A binder at this site on the S-adenosylmethionine decarboxylase proenzyme of a Thermoprotei archaeon faced two kinds of chemistry at once. A helix mixed positive and negative side chains with exposed leucines, while a neighboring strand offered backbone hydrogen-bonding groups and an aspartate. Covering such a surface means displacing water from polar groups without leaving them short of partners. No binding measurements underlie this account, in which structures and outcomes alike were computed.

The target sequence was: MRVIRSVTEDIVEQDTVVGKHVYANMYGFDDPDLLRNEGKLKEVLLEAARLANMTVADVLSITRTDGVSVVVLVIESHLAIHTWVKERYATLDIYTCGIKSDPWKAFDHIIHKLKPKFYTVNYVDRSSQPTPSPGL

The starting binder, a nanobody, was: QVQLVQSGGGLVQAGGSLRLSCAASVRISSILWMGWYRQAPGKQRELVADILHNGKISYADSGKGRFTISRDNAKNTVYLQMNRLKPEDTAVYYCHAIGNGPDFSSAWGQGTQVTVSS

Residues are numbered sequentially along each chain, not by an antibody convention. At the outset, the binder's CDR2 loop lay along target residues Val56 to Val59 and reached Lys42 on the helix, while CDR3 met the helix from Glu43 to Leu51. Each candidate carried one substitution and was compared with the working design, the best obtained up to that point.

## Candidate 1: Gly99Ile

Gly99, in the binder's CDR3, only grazed the target's Arg50. Gly99Ile, applied to the starting design, yielded a looser predicted binder and was dropped. Isoleucine came no nearer to engaging Arg50, and the adjacent binder residue Ile98 lost its packing against target Glu43. The branched side chain apparently added bulk without finding a surface to cover.

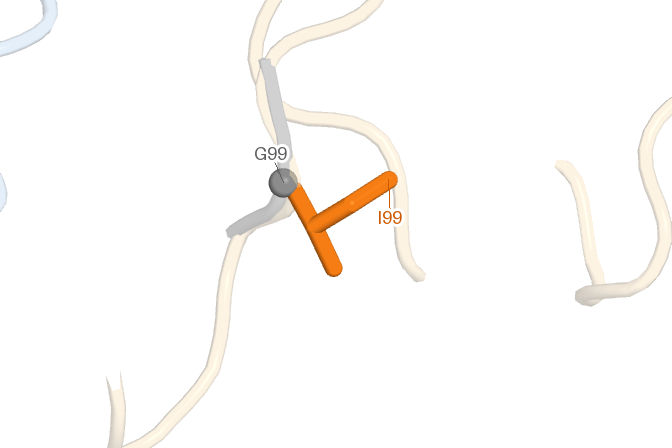
Gly99Ile in close-up, with the old residue in gray and the new in orange; target residues, blue in these views, are too distant to be drawn here. Here and below, any dashes link polar atoms that lie close in one sampled model; the text follows the consensus of the predictions, so the two can differ.

## Candidate 2: Gly99Pro

Proline was tried in place of the same glycine at the fringe of Arg50. Grafting Gly99Pro onto the starting design improved its predicted grip, and this became the working design. Pro99 and Ile98 both rested against Arg50, binder Phe104 made a backbone hydrogen bond to it, and binder Ser106 bonded to target Glu47. Ile98 again left Glu43. Since isoleucine had not helped, the benefit probably came from proline's ring restraining the loop in a shape suited to the arginine.

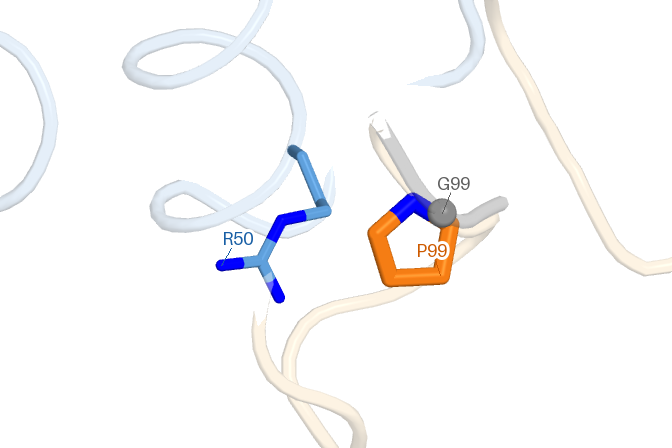
Gly99Pro, shown with target Arg50.

## Candidate 3: Lys56Ile

The binder's Lys56, in CDR2, formed a salt bridge with target Asp58 and a hydrogen bond to the backbone of Val59. Were the binder to take on Lys56Ile, the predicted result would be a large loss of binding, so lysine stayed. The candidate could not be placed reliably on the target, leaving no new contacts to interpret. Isoleucine has neither a charge nor a side-chain donor, so it presumably forfeited both links to the strand.

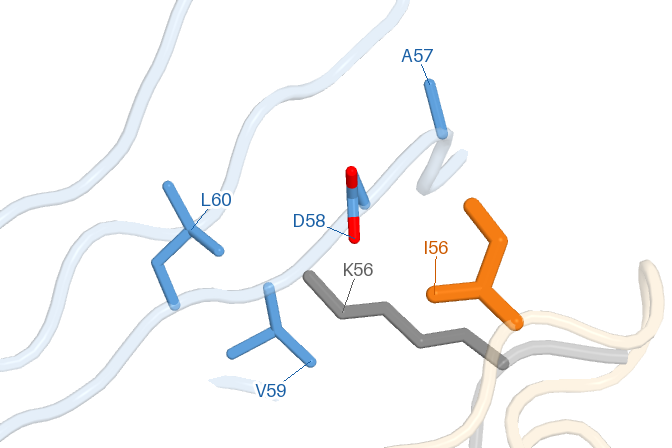
Lys56Ile beside target Ala57, Asp58, Val59 and Leu60.

## Candidate 4: Asp50Trp

Asp50 of CDR2 paired with the target's Lys42 in a salt bridge. Asp50Trp pushed predicted binding downward and was not kept. Tryptophan leaned on target Gly39 instead. Binder Asn100 picked up contacts with target Thr55 and Val56, but binder Leu52 parted from Asp58 and Gly101 lost its bond to Arg50. The large ring seemed to shift the interface while giving up a well-placed charge pair.

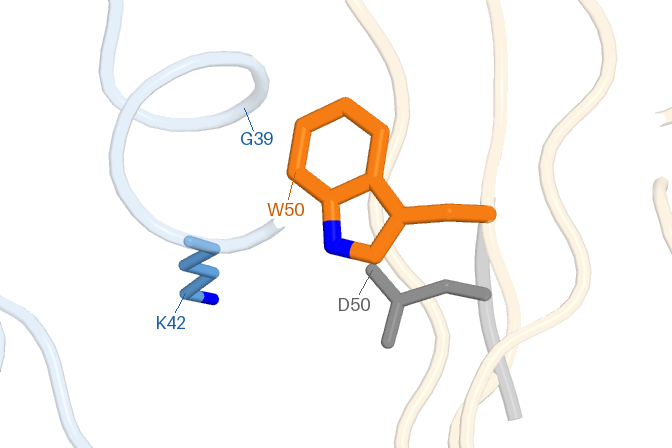
Asp50Trp with target Gly39 and Lys42.

## Candidate 5: Gly101Asp

Gly101 of CDR3 hydrogen-bonded to target Arg50 through its backbone. The Gly101Asp variant was predicted to bind better and, with Pro99 retained, became the working design. Asp101 preserved the backbone bond and Pro99 added another to Arg50, although packing was lost between binder His53 and target Ala57 and between binder Ile98 and target Leu46. No salt bridge appeared. Aspartate may have settled the loop or offered a looser electrostatic attraction to the arginine.

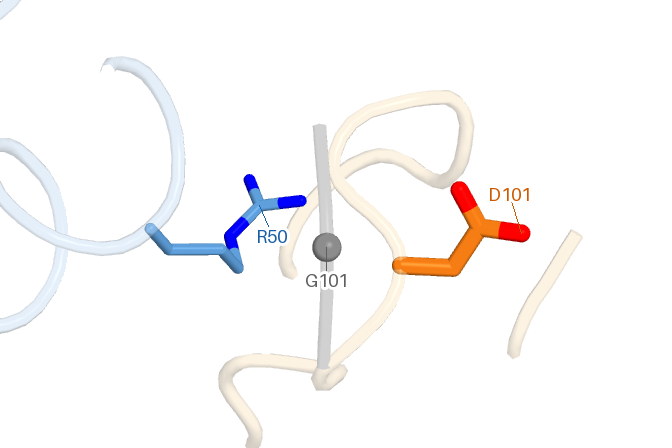
Gly101Asp, shown with target Arg50.

## Candidate 6: Leu52Tyr

Leu52 of CDR2 lay against Asp58 and Val59 on the target strand. Leu52Tyr, applied to the working design, yielded a far looser predicted binder and was discarded. Tyrosine still touched Val59 but exchanged Asp58 for Leu46 on the helix. Its long, flat ring probably fitted this space less well than leucine's forked tip.

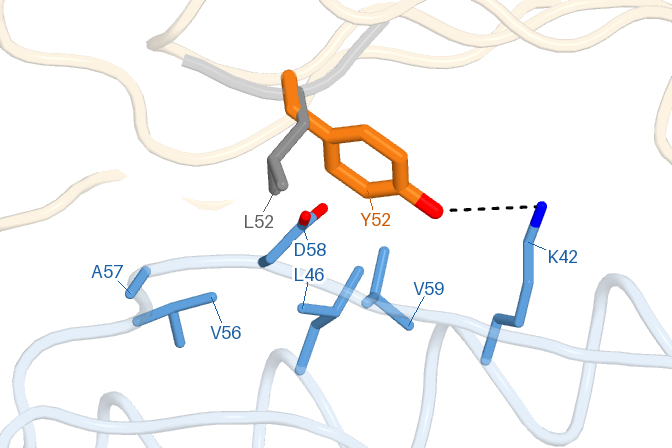
Leu52Tyr among target Lys42, Leu46 and Val56 to Val59.

## Candidate 7: Pro102Tyr

The ring of Pro102, in CDR3, rested on target Arg50. Grafting Pro102Tyr onto the working design greatly loosened its predicted grip, and proline was retained. Tyr102 both packed against Arg50 and bonded to it through the backbone, and binder Trp33 gained contact with Lys42, but Ile98 came away from the arginine. Losing proline's restraint on the loop may have cost more than the new contacts supplied.

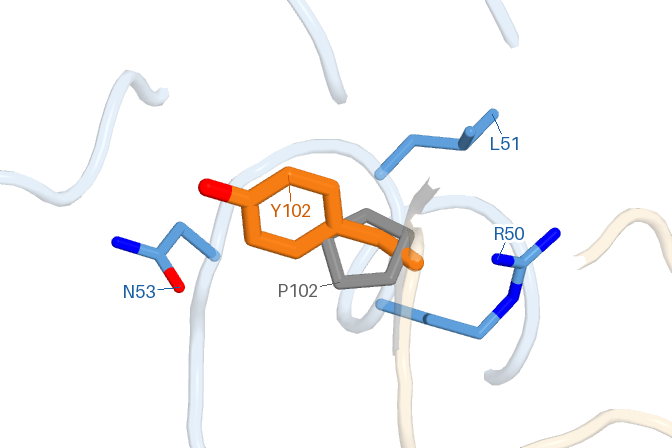
Pro102Tyr near target Arg50, Leu51 and Asn53.

## Candidate 8: Asp50Glu

Asp50Glu lengthened by one methylene the binder's salt-bridge partner for target Lys42. Had the binder adopted it, the expected result would have been a large loss of binding; aspartate remained. Glutamate kept the bridge and also packed against Lys42. Binder Gln44 gained contacts with target Asp33 and Asn37, while Ile98 lost Glu47. These contacts did not readily explain so large a penalty. Taken with tryptophan, the result suggested that a short side chain mattered here and that charge alone was insufficient.

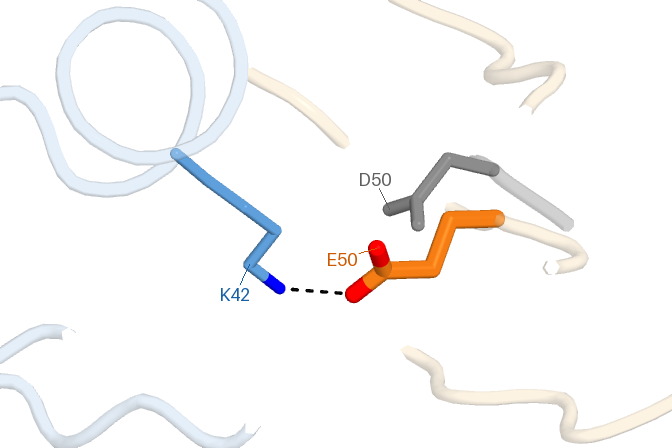
Asp50Glu, shown with target Lys42.

## Candidate 9: Ile98Ser

Ile98 of CDR3 lay across target Glu47 and Arg50. Ile98Ser drove predicted binding sharply downward and was set aside. Serine hydrogen-bonded to both residues, and binder Leu32, Leu52 and Lys56 gained packing, but binder His96 lost its hydrogen bond to Glu43. Glutamate and arginine have hydrocarbon stems beneath their charged tips, and covering these was probably worth more than polar bonds made in competition with water.

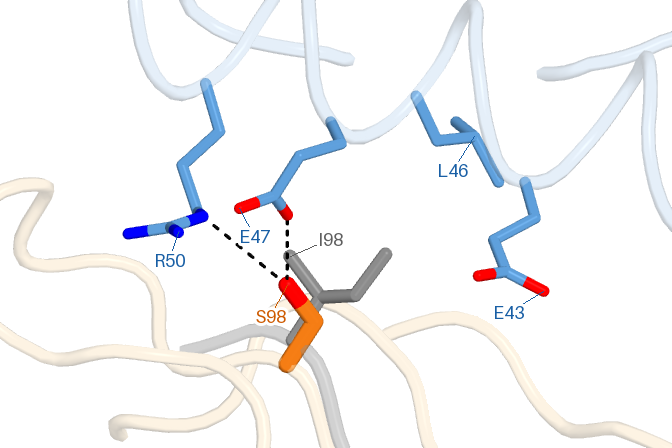
Ile98Ser facing target Glu43, Leu46, Glu47 and Arg50.

## Candidate 10: Ser106Tyr

In the working design, Ser106 of CDR3 made only glancing contact with target Glu47 and Arg50. The Ser106Tyr variant was predicted to bind much worse and went no further. Tyrosine packed against both residues, but Ile98 and Pro99 no longer packed against Arg50. The ring appeared to compete with its own loop for the same surface.

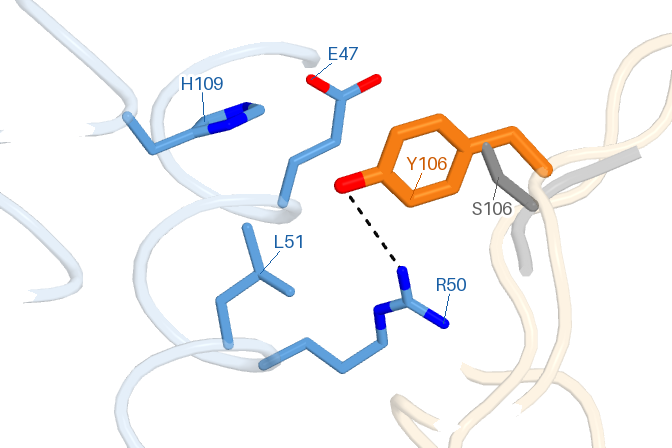
Ser106Tyr with target Glu47, Arg50, Leu51 and His109.

## Candidate 11: Leu52Val

Leu52Val shortened the binder side chain that spanned target Asp58 and Val59. Applied to the working design, it gave a much weaker predicted binder and was rejected. Valine touched Lys42 and Val59 but not Asp58. Binder Asn54 gained a bond to Asp58, yet Lys56 lost its bond to the Val59 backbone, and CDR3 contacts shifted along the helix. Hydrophobicity without leucine's shape seemed unable to hold the arrangement.

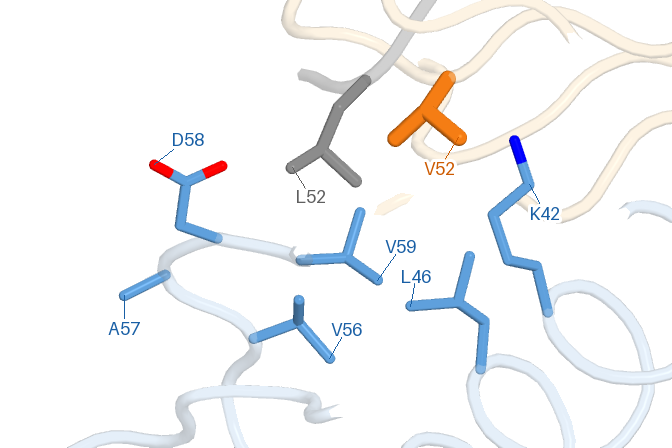
Leu52Val among target Lys42, Leu46 and Val56 to Val59.

## Candidate 12: Ser105Glu

Ser105 of CDR3 had no persistent contact with the target. Grafting Ser105Glu onto the working design left its predicted grip essentially unchanged, and serine was kept. Glutamate found no steady partner either, so its charge presumably remained in solvent.

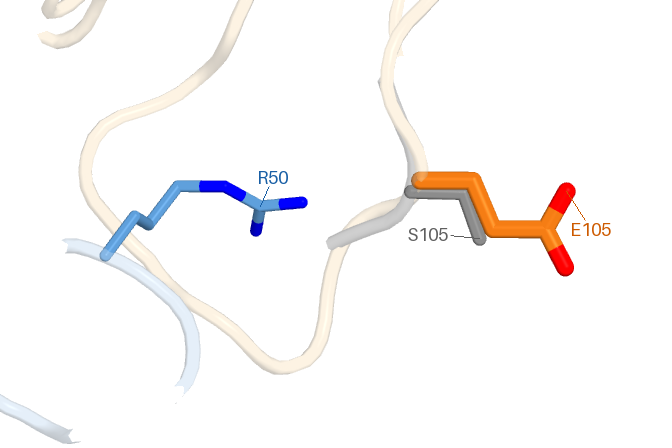
Ser105Glu, shown with target Arg50.

## Candidate 13: Asp101Phe

The binder's Asp101 held target Arg50 by a backbone hydrogen bond. With Asp101Phe, the predicted result was a large loss of binding, so aspartate stayed. Phenylalanine only brushed Arg50, and the backbone bonds from both positions 99 and 101 disappeared, although binder Trp33 and His53 gained packing elsewhere. Glycine and aspartate had each supported the bond at 101, which suggested that the bulky ring disturbed the loop's geometry.

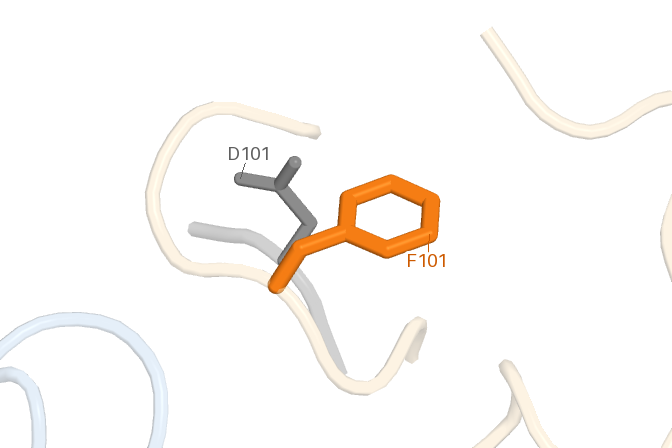
Asp101Phe, with no target residue near enough to be drawn.

## Candidate 14: Leu52Thr

Leu52Thr placed a small polar residue where the binder's leucine met target Asp58 and Val59. It pushed predicted binding downward and was not adopted. Threonine touched only Val59, and binder His53 and Asn54 lost their hydrogen bonds to the target backbone, while framework residues Tyr37 and Leu47 gained contacts on the helix. Why it cost less than valine was unclear. All three replacements lost Asp58, consistent with a need for leucine's particular shape.

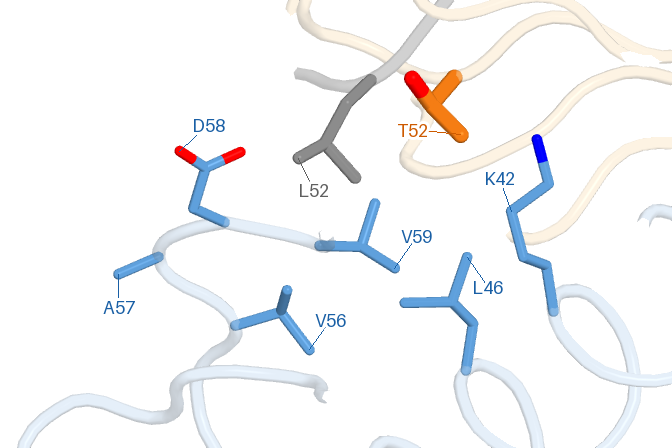
Leu52Thr among target Lys42, Leu46 and Val56 to Val59.

## Candidate 15: Asp103Thr

Asp103 of CDR3 lay at the margin of target Arg50. The Asp103Thr variant was predicted to bind about equally, and the working design stood. Threonine was just as peripheral, so the charge at this position probably contributed little.

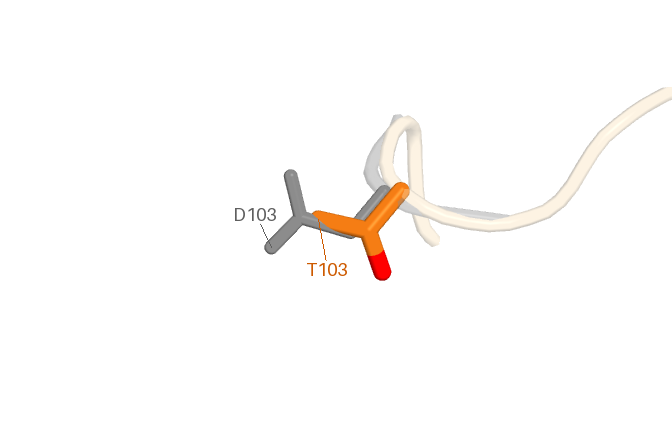
Asp103Thr, with no target residue close enough to appear.

## The resulting design

The best design combined Gly99Pro and Gly101Asp. It was predicted to bind far better than the starting nanobody, with a confidently modelled interface.

Its sequence was: QVQLVQSGGGLVQAGGSLRLSCAASVRISSILWMGWYRQAPGKQRELVADILHNGKISYADSGKGRFTISRDNAKNTVYLQMNRLKPEDTAVYYCHAIPNDPDFSSAWGQGTQVTVSS

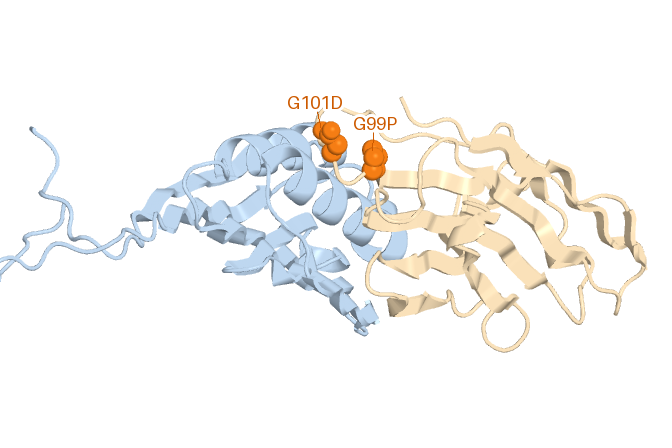
The final complex, with the target in pale blue, the binder in pale orange and the side chains that differ from the start as orange spheres.

## What the predictions favored

On the helix, the predictions favored a restrained CDR3 gathered around target Arg50. Ile98, Pro99 and Pro102 supplied compact nonpolar packing, while the backbones of Pro99, Asp101 and Phe104 supplied hydrogen bonds. Along the strand, they favored leucine at binder position 52 against Asp58 and Val59, and lysine at 56 to pair with Asp58 and bond to the Val59 backbone. Target Lys42 was best served by the short aspartate at binder position 50. Binder Trp33, Tyr37, His53, Asn54 and His96 also contacted the target but were never varied.

The predictions disfavored aromatic rings at binder positions 50, 52, 101, 102 and 106, isoleucine at 56 or 99, serine at 98, shorter side chains at 52 and a longer acid at 50. Positions 103 and 105 each tolerated the one polar replacement tried. Throughout, a new contact counted for little in predicted binding when it came at the expense of those around it.